Tuning an antibody Fv against the chaperone TorD

The target was the molecular chaperone TorD from Thermodesulfobacteriota, possibly a single domain of it: MHQSSAVVAEQIVADRLSALLAGLAQSMDYPDLDWLTQEHWSWIKDLLDDLGWQAERQELPDTIDDDFLTALQVEYTRLFINAIPHVVAPPYGSVYLDSEGILYGPSAEKAKQFYRQQGFDLVGPNDIPDHLNHELRFVSLLLQDGRICEAEQFLRQCFHPWFGLFQDRVMGETKQPYYRVMVQLIKFFTKEEEEHDS

The starting binder was this antibody Fv: VH: EVQLQQSGVELVRAGSSVKMSCKASGYISTSSSINWVKQRPGQGLEWIGYNYSGDSFVAYNEKFKGKTTLTVDKSSSTAYMQLRSLTSEDSAVYFCARAEIGDDGENKDYWGQGTTLTVSS VL: DIQMTQIPSSLSASLGDRVSISCRASQDINGFLNWYQQKPDGTIKLLIYFTEKLKSGVPSRFSGSGSGTDYSLTISNLEQEDIATYFCQQSLGVPFTFGGGTKLEIK

Co-folded model of the target and the binder:
Amino acid sequence: MHQSSAVVAEQIVADRLSALLAGLAQSMDYPDLDWLTQEHWSWIKDLLDDLGWQAERQELPDTIDDDFLTALQVEYTRLFINAIPHVVAPPYGSVYLDSEGILYGPSAEKAKQFYRQQGFDLVGPNDIPDHLNHELRFVSLLLQDGRICEAEQFLRQCFHPWFGLFQDRVMGETKQPYYRVMVQLIKFFTKEEEEHDS
Amino acid sequence: EVQLQQSGVELVRAGSSVKMSCKASGYISTSSSINWVKQRPGQGLEWIGYNYSGDSFVAYNEKFKGKTTLTVDKSSSTAYMQLRSLTSEDSAVYFCARAEIGDDGENKDYWGQGTTLTVSS
Amino acid sequence: DIQMTQIPSSLSASLGDRVSISCRASQDINGFLNWYQQKPDGTIKLLIYFTEKLKSGVPSRFSGSGSGTDYSLTISNLEQEDIATYFCQQSLGVPFTFGGGTKLEIK
């Protein structure tokens, strides 16, 4: 006969969320003209407008120029990379969940096992499985493939236990509103629903 | 407009390896996937696996695990499939296909022309 | 693995006819079902995704329907260019398996 309208509507929402999470994961990569284009910037601004987040929108410049790109690159390095004396907000689950902030701890192994249970492997042998961008892209992949329940389970088991701690660190330390807005958007689109749909 | 250009015909000896390529000629989104499909002469289509571009994930049909390696070089917009320990059963046309769901929800699926592999004893 | 059974394996019809091709999955695939066309020269293109959604540029004489385990592709008002082999594919779970194909000929 035909698809039930509830099944079709659920997958349309999942496809949109998949695209949003892939874009937000990209927005947390090292700032580079290869991806931080005027088109991507417009996408961010339109998303904030659609949400009604005007205060957040007003904190961001209308266009990207070289000075702003450099400022984001400096801040990215300070927040997520610079190890002297400590990385300010390392984007890895194990840093927040495992003893002494060890990279590749039990949190990373849990994410890797989840990936394998769903039929996926990381391509790069040096990739750390519980890196923010890997986890977000995996949720995006699961939603795109129609594995909505698995995406929710992954978020509950592998993402939610640590993301709030990471977000708190970024919110408390960032000198660039861009990173505050990005972690707020990630939180909003990954939050656990208590009663319904958005 | 995106086009996928696959590497040319391959004639190889049994037991050896081959690496074939699939180059995209247009804009590539980090949310797209590159799929590989096998078709033996006069036969149907068999899904081999895919890379999810921009996130370093790969998935394989279990039948091809150990036989194949799928990689993507994002800087050149080229996907690669390596087949190892070749036998006559590997003689086939191999297709790459790009799948992407756009921001508007439209499916943007494109197929390469196929690479013919012949494995001789 | 999800098995896809496609019927018939070959089909002969006249210009202007309406034909249907059946595809059955070994388990519920929740509408994650695509249809592909392979022309005699070997080229492949997507016709329909998610059961009934027409790919941009595909003529409206192609339509898809179904739910659960049972799906169909319908071609109305057959034209000469429709000579091809048609494949269904489930896209719910890895491996993304294809049906066996239906070779359509115009008599």

The site took in helical residues near the target's N-terminus, from Ser4 to Gln26, a loop from Gly119 to Val123, and a helix from His134 to Asp145 with the residues just beyond it. Below, H: and L: mark the binder's heavy and light chains, and residues without a prefix belong to the target. Numbering runs sequentially along each chain and follows no antibody scheme.

All the structures and effects described here were computed, and none has been checked by experiment. Each round made one or more changes to the current lead, the best design up to that point. At the outset this was the starting Fv, which could not be placed on the target with any confidence.

Round 1 tried H:Val58→Phe in CDR-H2, which was predicted to weaken binding. The change swapped a small branched side chain for an aromatic ring. Neither version had a reliable position on the target, so no contacts could explain the result, and valine stayed.

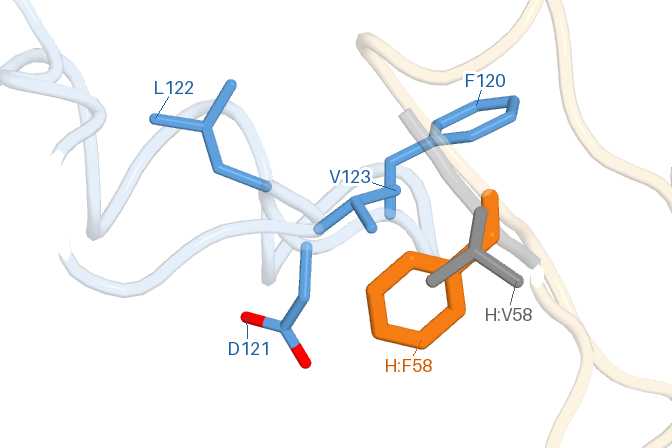
H:Val58→Phe with the target's Phe120, Asp121, Leu122 and Val123, showing the old side chain in gray, the new one in orange and target residues in blue. The close-ups each come from a single predicted structure, whose polar contacts are dashed; some don't hold up in repeat predictions, and the text doesn't count them.

Round 2 paired L:Thr51→Lys/L:Val94→Gly and was expected to reduce affinity. It added a positive charge to CDR-L2 and removed a hydrophobic side chain from CDR-L3. The binding mode remained uncertain, the two effects could not be separated, and both changes were dropped.

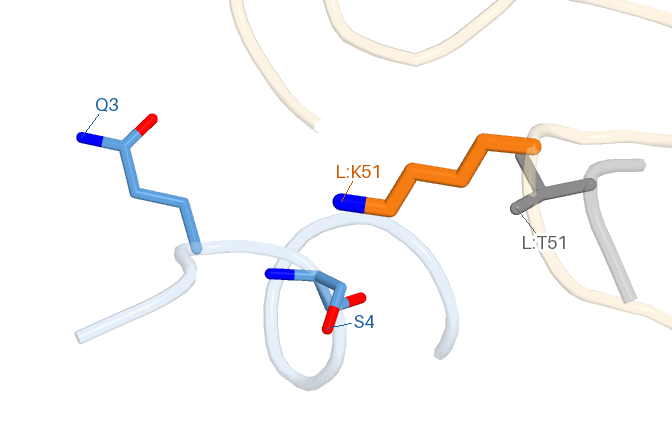
L:Thr51→Lys with the target's Gln3 and Ser4.

In round 3, H:Tyr52→Leu/L:Gly93→Pro was predicted to weaken binding. CDR-H2 gave up a ring and a hydroxyl, while CDR-L3 traded its flexible glycine for a rigid proline. Again there was no dependable complex to interpret, and the starting Fv remained the current lead.

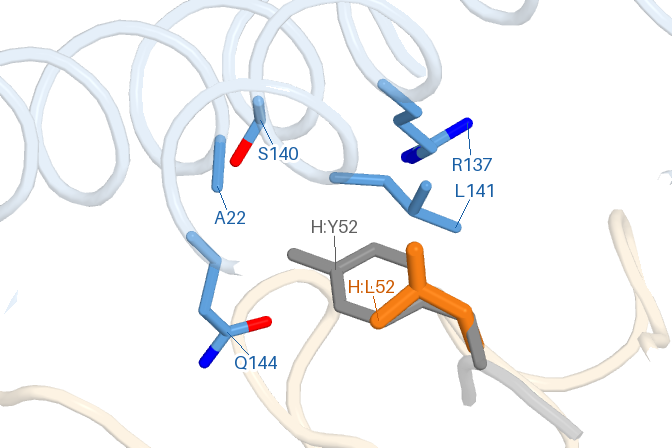
H:Tyr52→Leu with the target's Ala22, Arg137, Ser140, Leu141 and Gln144.

Round 4 brought H:Asp55→Asn/L:Phe32→Met, and the pair was expected to enhance affinity greatly. The Fv now settled into a well-defined position, with H:Asn55 in CDR-H2 resting against Val123 and L:Met32 in CDR-L1 against Gln11. A flexible methionine may fit beside the N-terminal helix more easily than a stiff ring, and removing a negative charge may have helped near the loop. Since the changes came together, neither could claim the gain alone. This design became the current lead.

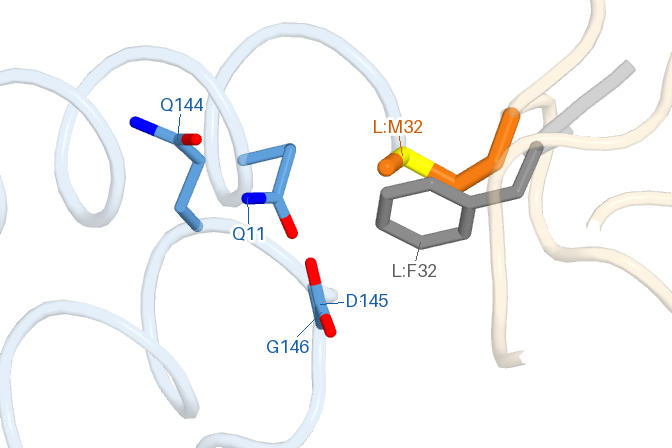
L:Phe32→Met with the target's Gln11, Gln144, Asp145 and Gly146.

Round 5, H:Thr30→Pro/H:Asn55→Asp, was predicted to strengthen binding. In CDR-H1, threonine had touched Ala22 and Gln26 and made a hydrogen bond to the Ala22 backbone. Proline gave up that bond but lay against Gly23 as well as the other two. Its compact ring plausibly suits a helix face made of such small residues.

The restored H:Asp55 only grazed Val123 and Gly124. Elsewhere, H:Tyr52 gained a hydrogen bond to Gln144 and L:Glu52 lost one to Ser5. Both changes were carried forward. Asparagine at H:55 was evidently not needed to hold the modelled complex together, at least with proline at H:30.

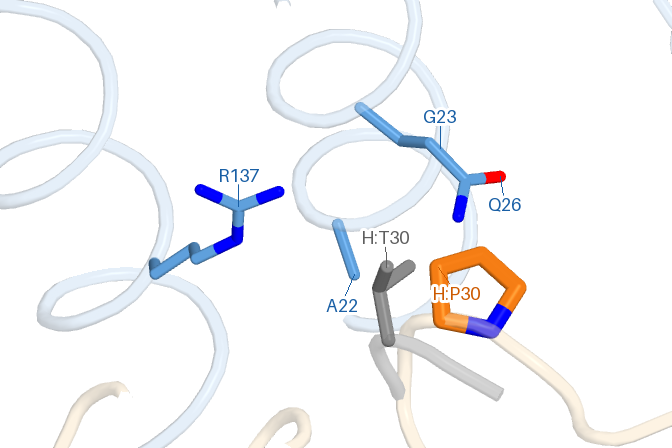
H:Thr30→Pro with the target's Ala22, Gly23, Gln26 and Arg137.

For round 6 the changes were H:Ser33→Thr/H:Phe57→Val, which were expected to reduce affinity sharply. H:Ser33 had made no lasting contact with the target. H:Phe57 in CDR-H2, however, had sat among Tyr115, Leu122, His134, Arg137, Phe138 and Leu141, in a largely hydrophobic pocket between the loop and the helix. The variant could no longer be placed reliably. Valine was probably too small to fill the pocket, though an effect of the threonine could not be excluded. The current lead was kept.

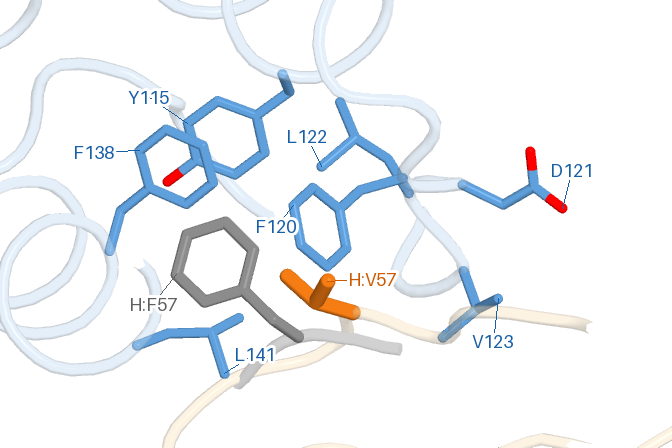
H:Phe57→Val with target residues including Tyr115, Phe120, Leu122, Phe138 and Leu141.

Round 7 tested H:Tyr52→Ala/L:Phe50→Ile and left predicted binding about the same. H:Tyr52 had lain against Ser140 and Leu141 and hydrogen-bonded to Ser140 and Gln144, whereas alanine kept only the Leu141 contact. In CDR-L2, isoleucine still met Val8 and Gln11 but no longer reached Ile12.

New contacts may have offset these losses. H:Tyr27 formed a hydrogen bond to Gln26, H:Phe57 reached Phe120, and H:Ser53 moved its hydrogen bond to the backbone of Arg137. On the other hand, H:Pro30 slipped off Ala22 and Gly23. Neither replaced ring appeared indispensable, but the changes offered no advantage and were not adopted.

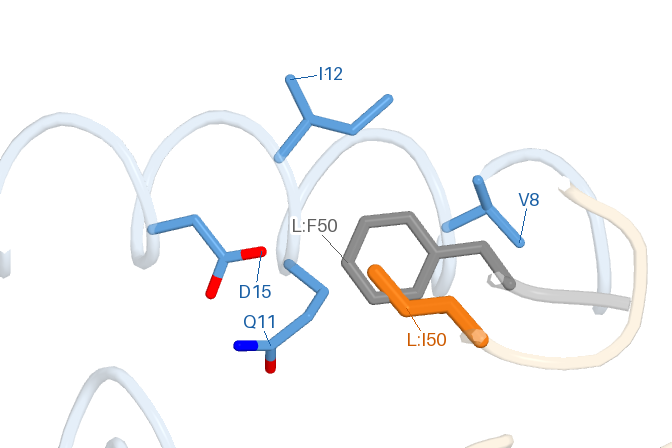
L:Phe50→Ile with the target's Val8, Gln11, Ile12 and Asp15.

In round 8, H:Phe57→Asn/H:Val58→Arg was predicted to weaken binding severely. H:Val58 had rested on Asp121 and Val123 and made a backbone-to-backbone hydrogen bond with Asp121, right beside the pocket holding H:Phe57. With both replaced, the complex lost its defined arrangement. A small polar asparagine is a poor match for a hydrophobic pocket, so this agreed with round 6 in suggesting a need for the ring, although arginine may have contributed too. Both changes were discarded.

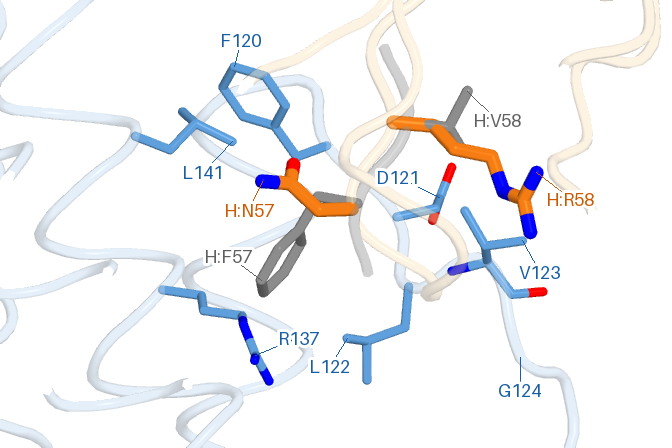
H:Phe57→Asn/H:Val58→Arg laid onto the earlier design's pose, with target residues including Phe120, Asp121, Val123, Arg137 and Leu141.

Round 9 combined H:Tyr50→Pro/H:Asp55→Tyr, and a steep drop in affinity was expected. H:Tyr50, at the start of CDR-H2, had leaned on Phe120 and hydrogen-bonded to Asp145, while H:Asp55 had hardly met the target. The variant had no trustworthy placement. Proline could reproduce neither of the tyrosine's roles and may have distorted the strand, and a bulky residue at H:55 may have added crowding. The current lead stood.

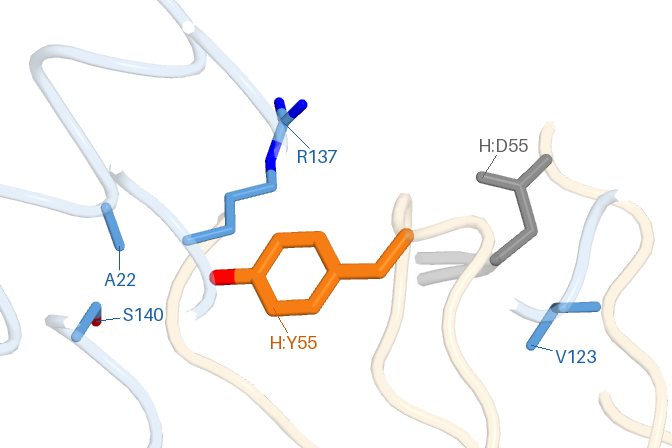
H:Asp55→Tyr laid onto the earlier design's pose, with the target's Ala22, Val123, Arg137 and Ser140.

Round 10 made the single change H:Tyr50→Glu, which was predicted to weaken binding. The Phe120 contact and the hydrogen bond to Asp145 both disappeared, and the new carboxylate sat near Asp145, where the like charges would be expected to repel. The light chain also lost contacts with Val7 and Gln11. Small gains elsewhere, including H:Phe57 touching Phe120 and H:Ile101 touching Gln144, did not make up the difference. Tyrosine was retained, and probably suited this spot because it offered a ring to one neighbor and a hydroxyl to the other.

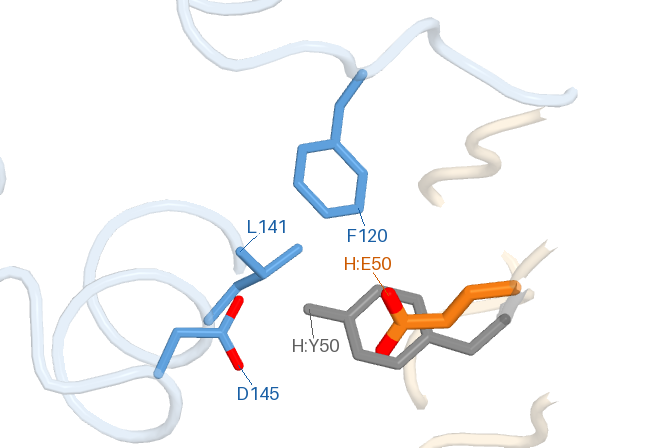
H:Tyr50→Glu with the target's Phe120, Leu141 and Asp145.

Round 11 introduced H:Asn107→Arg in CDR-H3 and was expected to enhance affinity. Asparagine had only brushed Asp15. Arginine, longer and positively charged, formed a salt bridge with it and a hydrogen bond to the backbone of Gln144, linking two helices of the target. Around it, H:Phe57 picked up Phe120, H:Ile101 picked up Gln144 and the L:Gly66 backbone bonded to Ser4, while H:Ser53 lost some contact with Arg137. As the only change, arginine earned the credit, most likely through its reach and complementary charge. It joined the current lead.

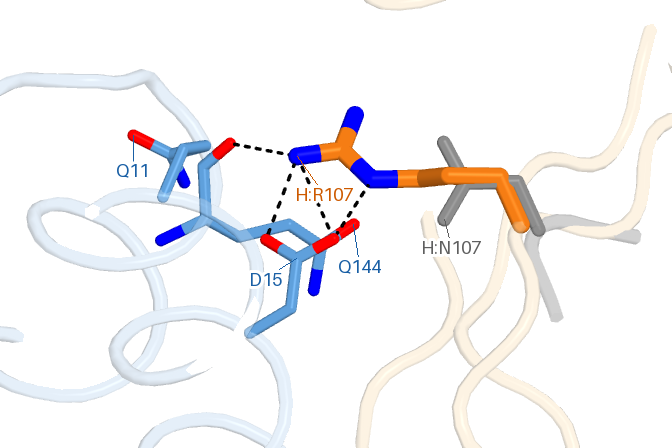
H:Asn107→Arg with the target's Gln11, Asp15 and Gln144.

With H:Val58→Gln/H:Arg107→Tyr, round 12 was predicted to weaken binding. Glutamine preserved the backbone hydrogen bond with Asp121 and the contact with Val123, but no longer nestled against Asp121. Tyrosine made no persistent contact, so both of arginine's interactions vanished. H:Phe57 also left Phe120 and L:Leu92 left Gly146, while L:Glu52 and L:Lys53 moved against Val8. Given round 11, the missing arginine was the likelier cause, though glutamine was not tested alone. Neither change was kept.

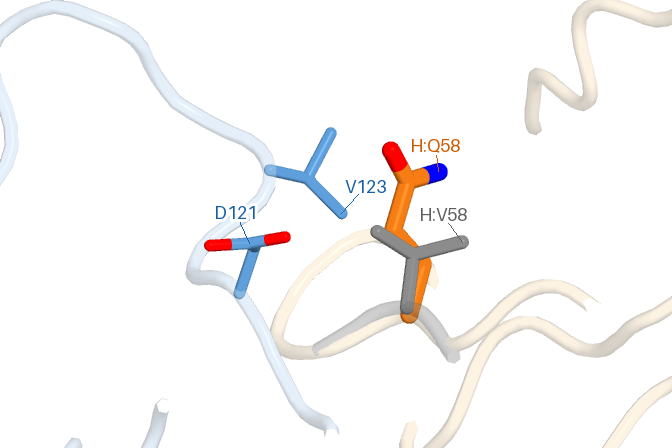
H:Val58→Gln with the target's Asp121 and Val123.

Round 13 tried H:Tyr27→Leu in CDR-H1, with essentially no change in expected affinity. Tyrosine had just skimmed Gln26, and leucine just skimmed Asp34. H:Ser31 lost its contact with Ala19 at no apparent cost. The position seemed to lie at the rim of the interface, and the current lead kept its tyrosine.

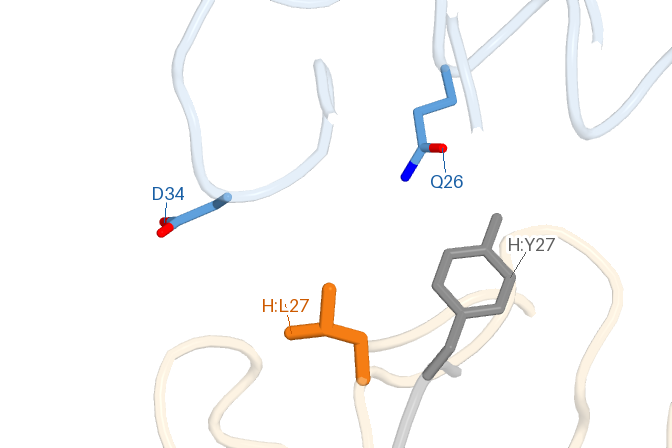
H:Tyr27→Leu with the target's Gln26 and Asp34.

In round 14, H:Tyr50→Trp/H:Tyr52→Leu was predicted to weaken binding substantially. Tryptophan kept Phe120 and added Leu141 but made no hydrogen bond to Asp145. Leucine touched Arg137 in place of tyrosine's contacts with Ser140, Leu141 and Gln144. Hydrogen bonds from H:Ser53 to Arg137 and from L:Gly66 to Ser4 were also lost, though H:Ser56 gained one to His134.

Because alanine at H:52 had been tolerated in round 7, the loss of that tyrosine's hydrogen bonds seemed an incomplete explanation. The missing bond to Asp145, the bulk of tryptophan or the shape of leucine could each have mattered. The pair was rejected.

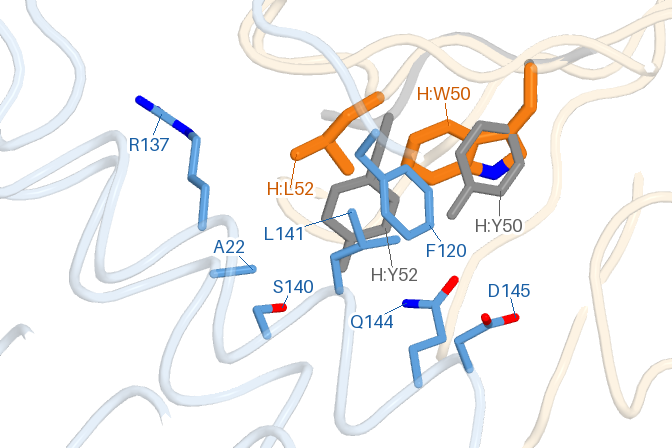
H:Tyr50→Trp/H:Tyr52→Leu with target residues including Phe120, Arg137, Ser140, Leu141, Gln144 and Asp145.

The best design overall was the one from round 11. It differed from the start by H:Thr30→Pro/H:Asn107→Arg/L:Phe32→Met, had a confidently modelled interface and was predicted to bind far more strongly.

Its sequence was: VH: EVQLQQSGVELVRAGSSVKMSCKASGYISPSSSINWVKQRPGQGLEWIGYNYSGDSFVAYNEKFKGKTTLTVDKSSSTAYMQLRSLTSEDSAVYFCARAEIGDDGERKDYWGQGTTLTVSS VL: DIQMTQIPSSLSASLGDRVSISCRASQDINGMLNWYQQKPDGTIKLLIYFTEKLKSGVPSRFSGSGSGTDYSLTISNLEQEDIATYFCQQSLGVPFTFGGGTKLEIK

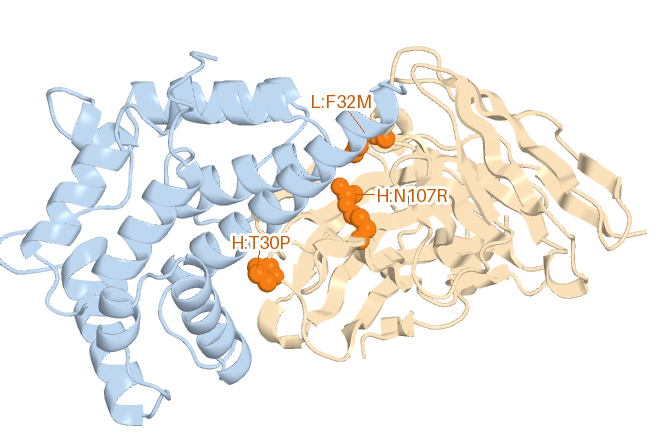
The whole final complex, with the target in pale blue, the binder in pale orange and the side chains that differ from the start as orange spheres.

Taken together, the predictions favored an interface anchored by CDR-H2. They favored a large hydrophobic ring at H:57 in the pocket lined by Tyr115, Leu122, Phe138 and Leu141, and tyrosine at H:50 to meet both Phe120 and Asp145. Beside these, H:Ser56 and H:Val58 paired their backbones with the target loop at Val123 and Asp121, and no variant that replaced the valine came out ahead. In CDR-H3, a long positive side chain at H:107 was favored for reaching Asp15. Proline at H:30 against Ala22 and Gly23 and methionine at L:32 against Gln11 were also favored, though each arrived with a partner change.

There appeared to be more freedom at H:27, and some at H:52 and L:50, where alanine and isoleucine were tolerated together. The predictions argued against a negative charge facing Asp145 and, from paired changes, against small or polar residues at H:57, proline or tryptophan at H:50, leucine at H:52 and giving up the arginine opposite Asp15.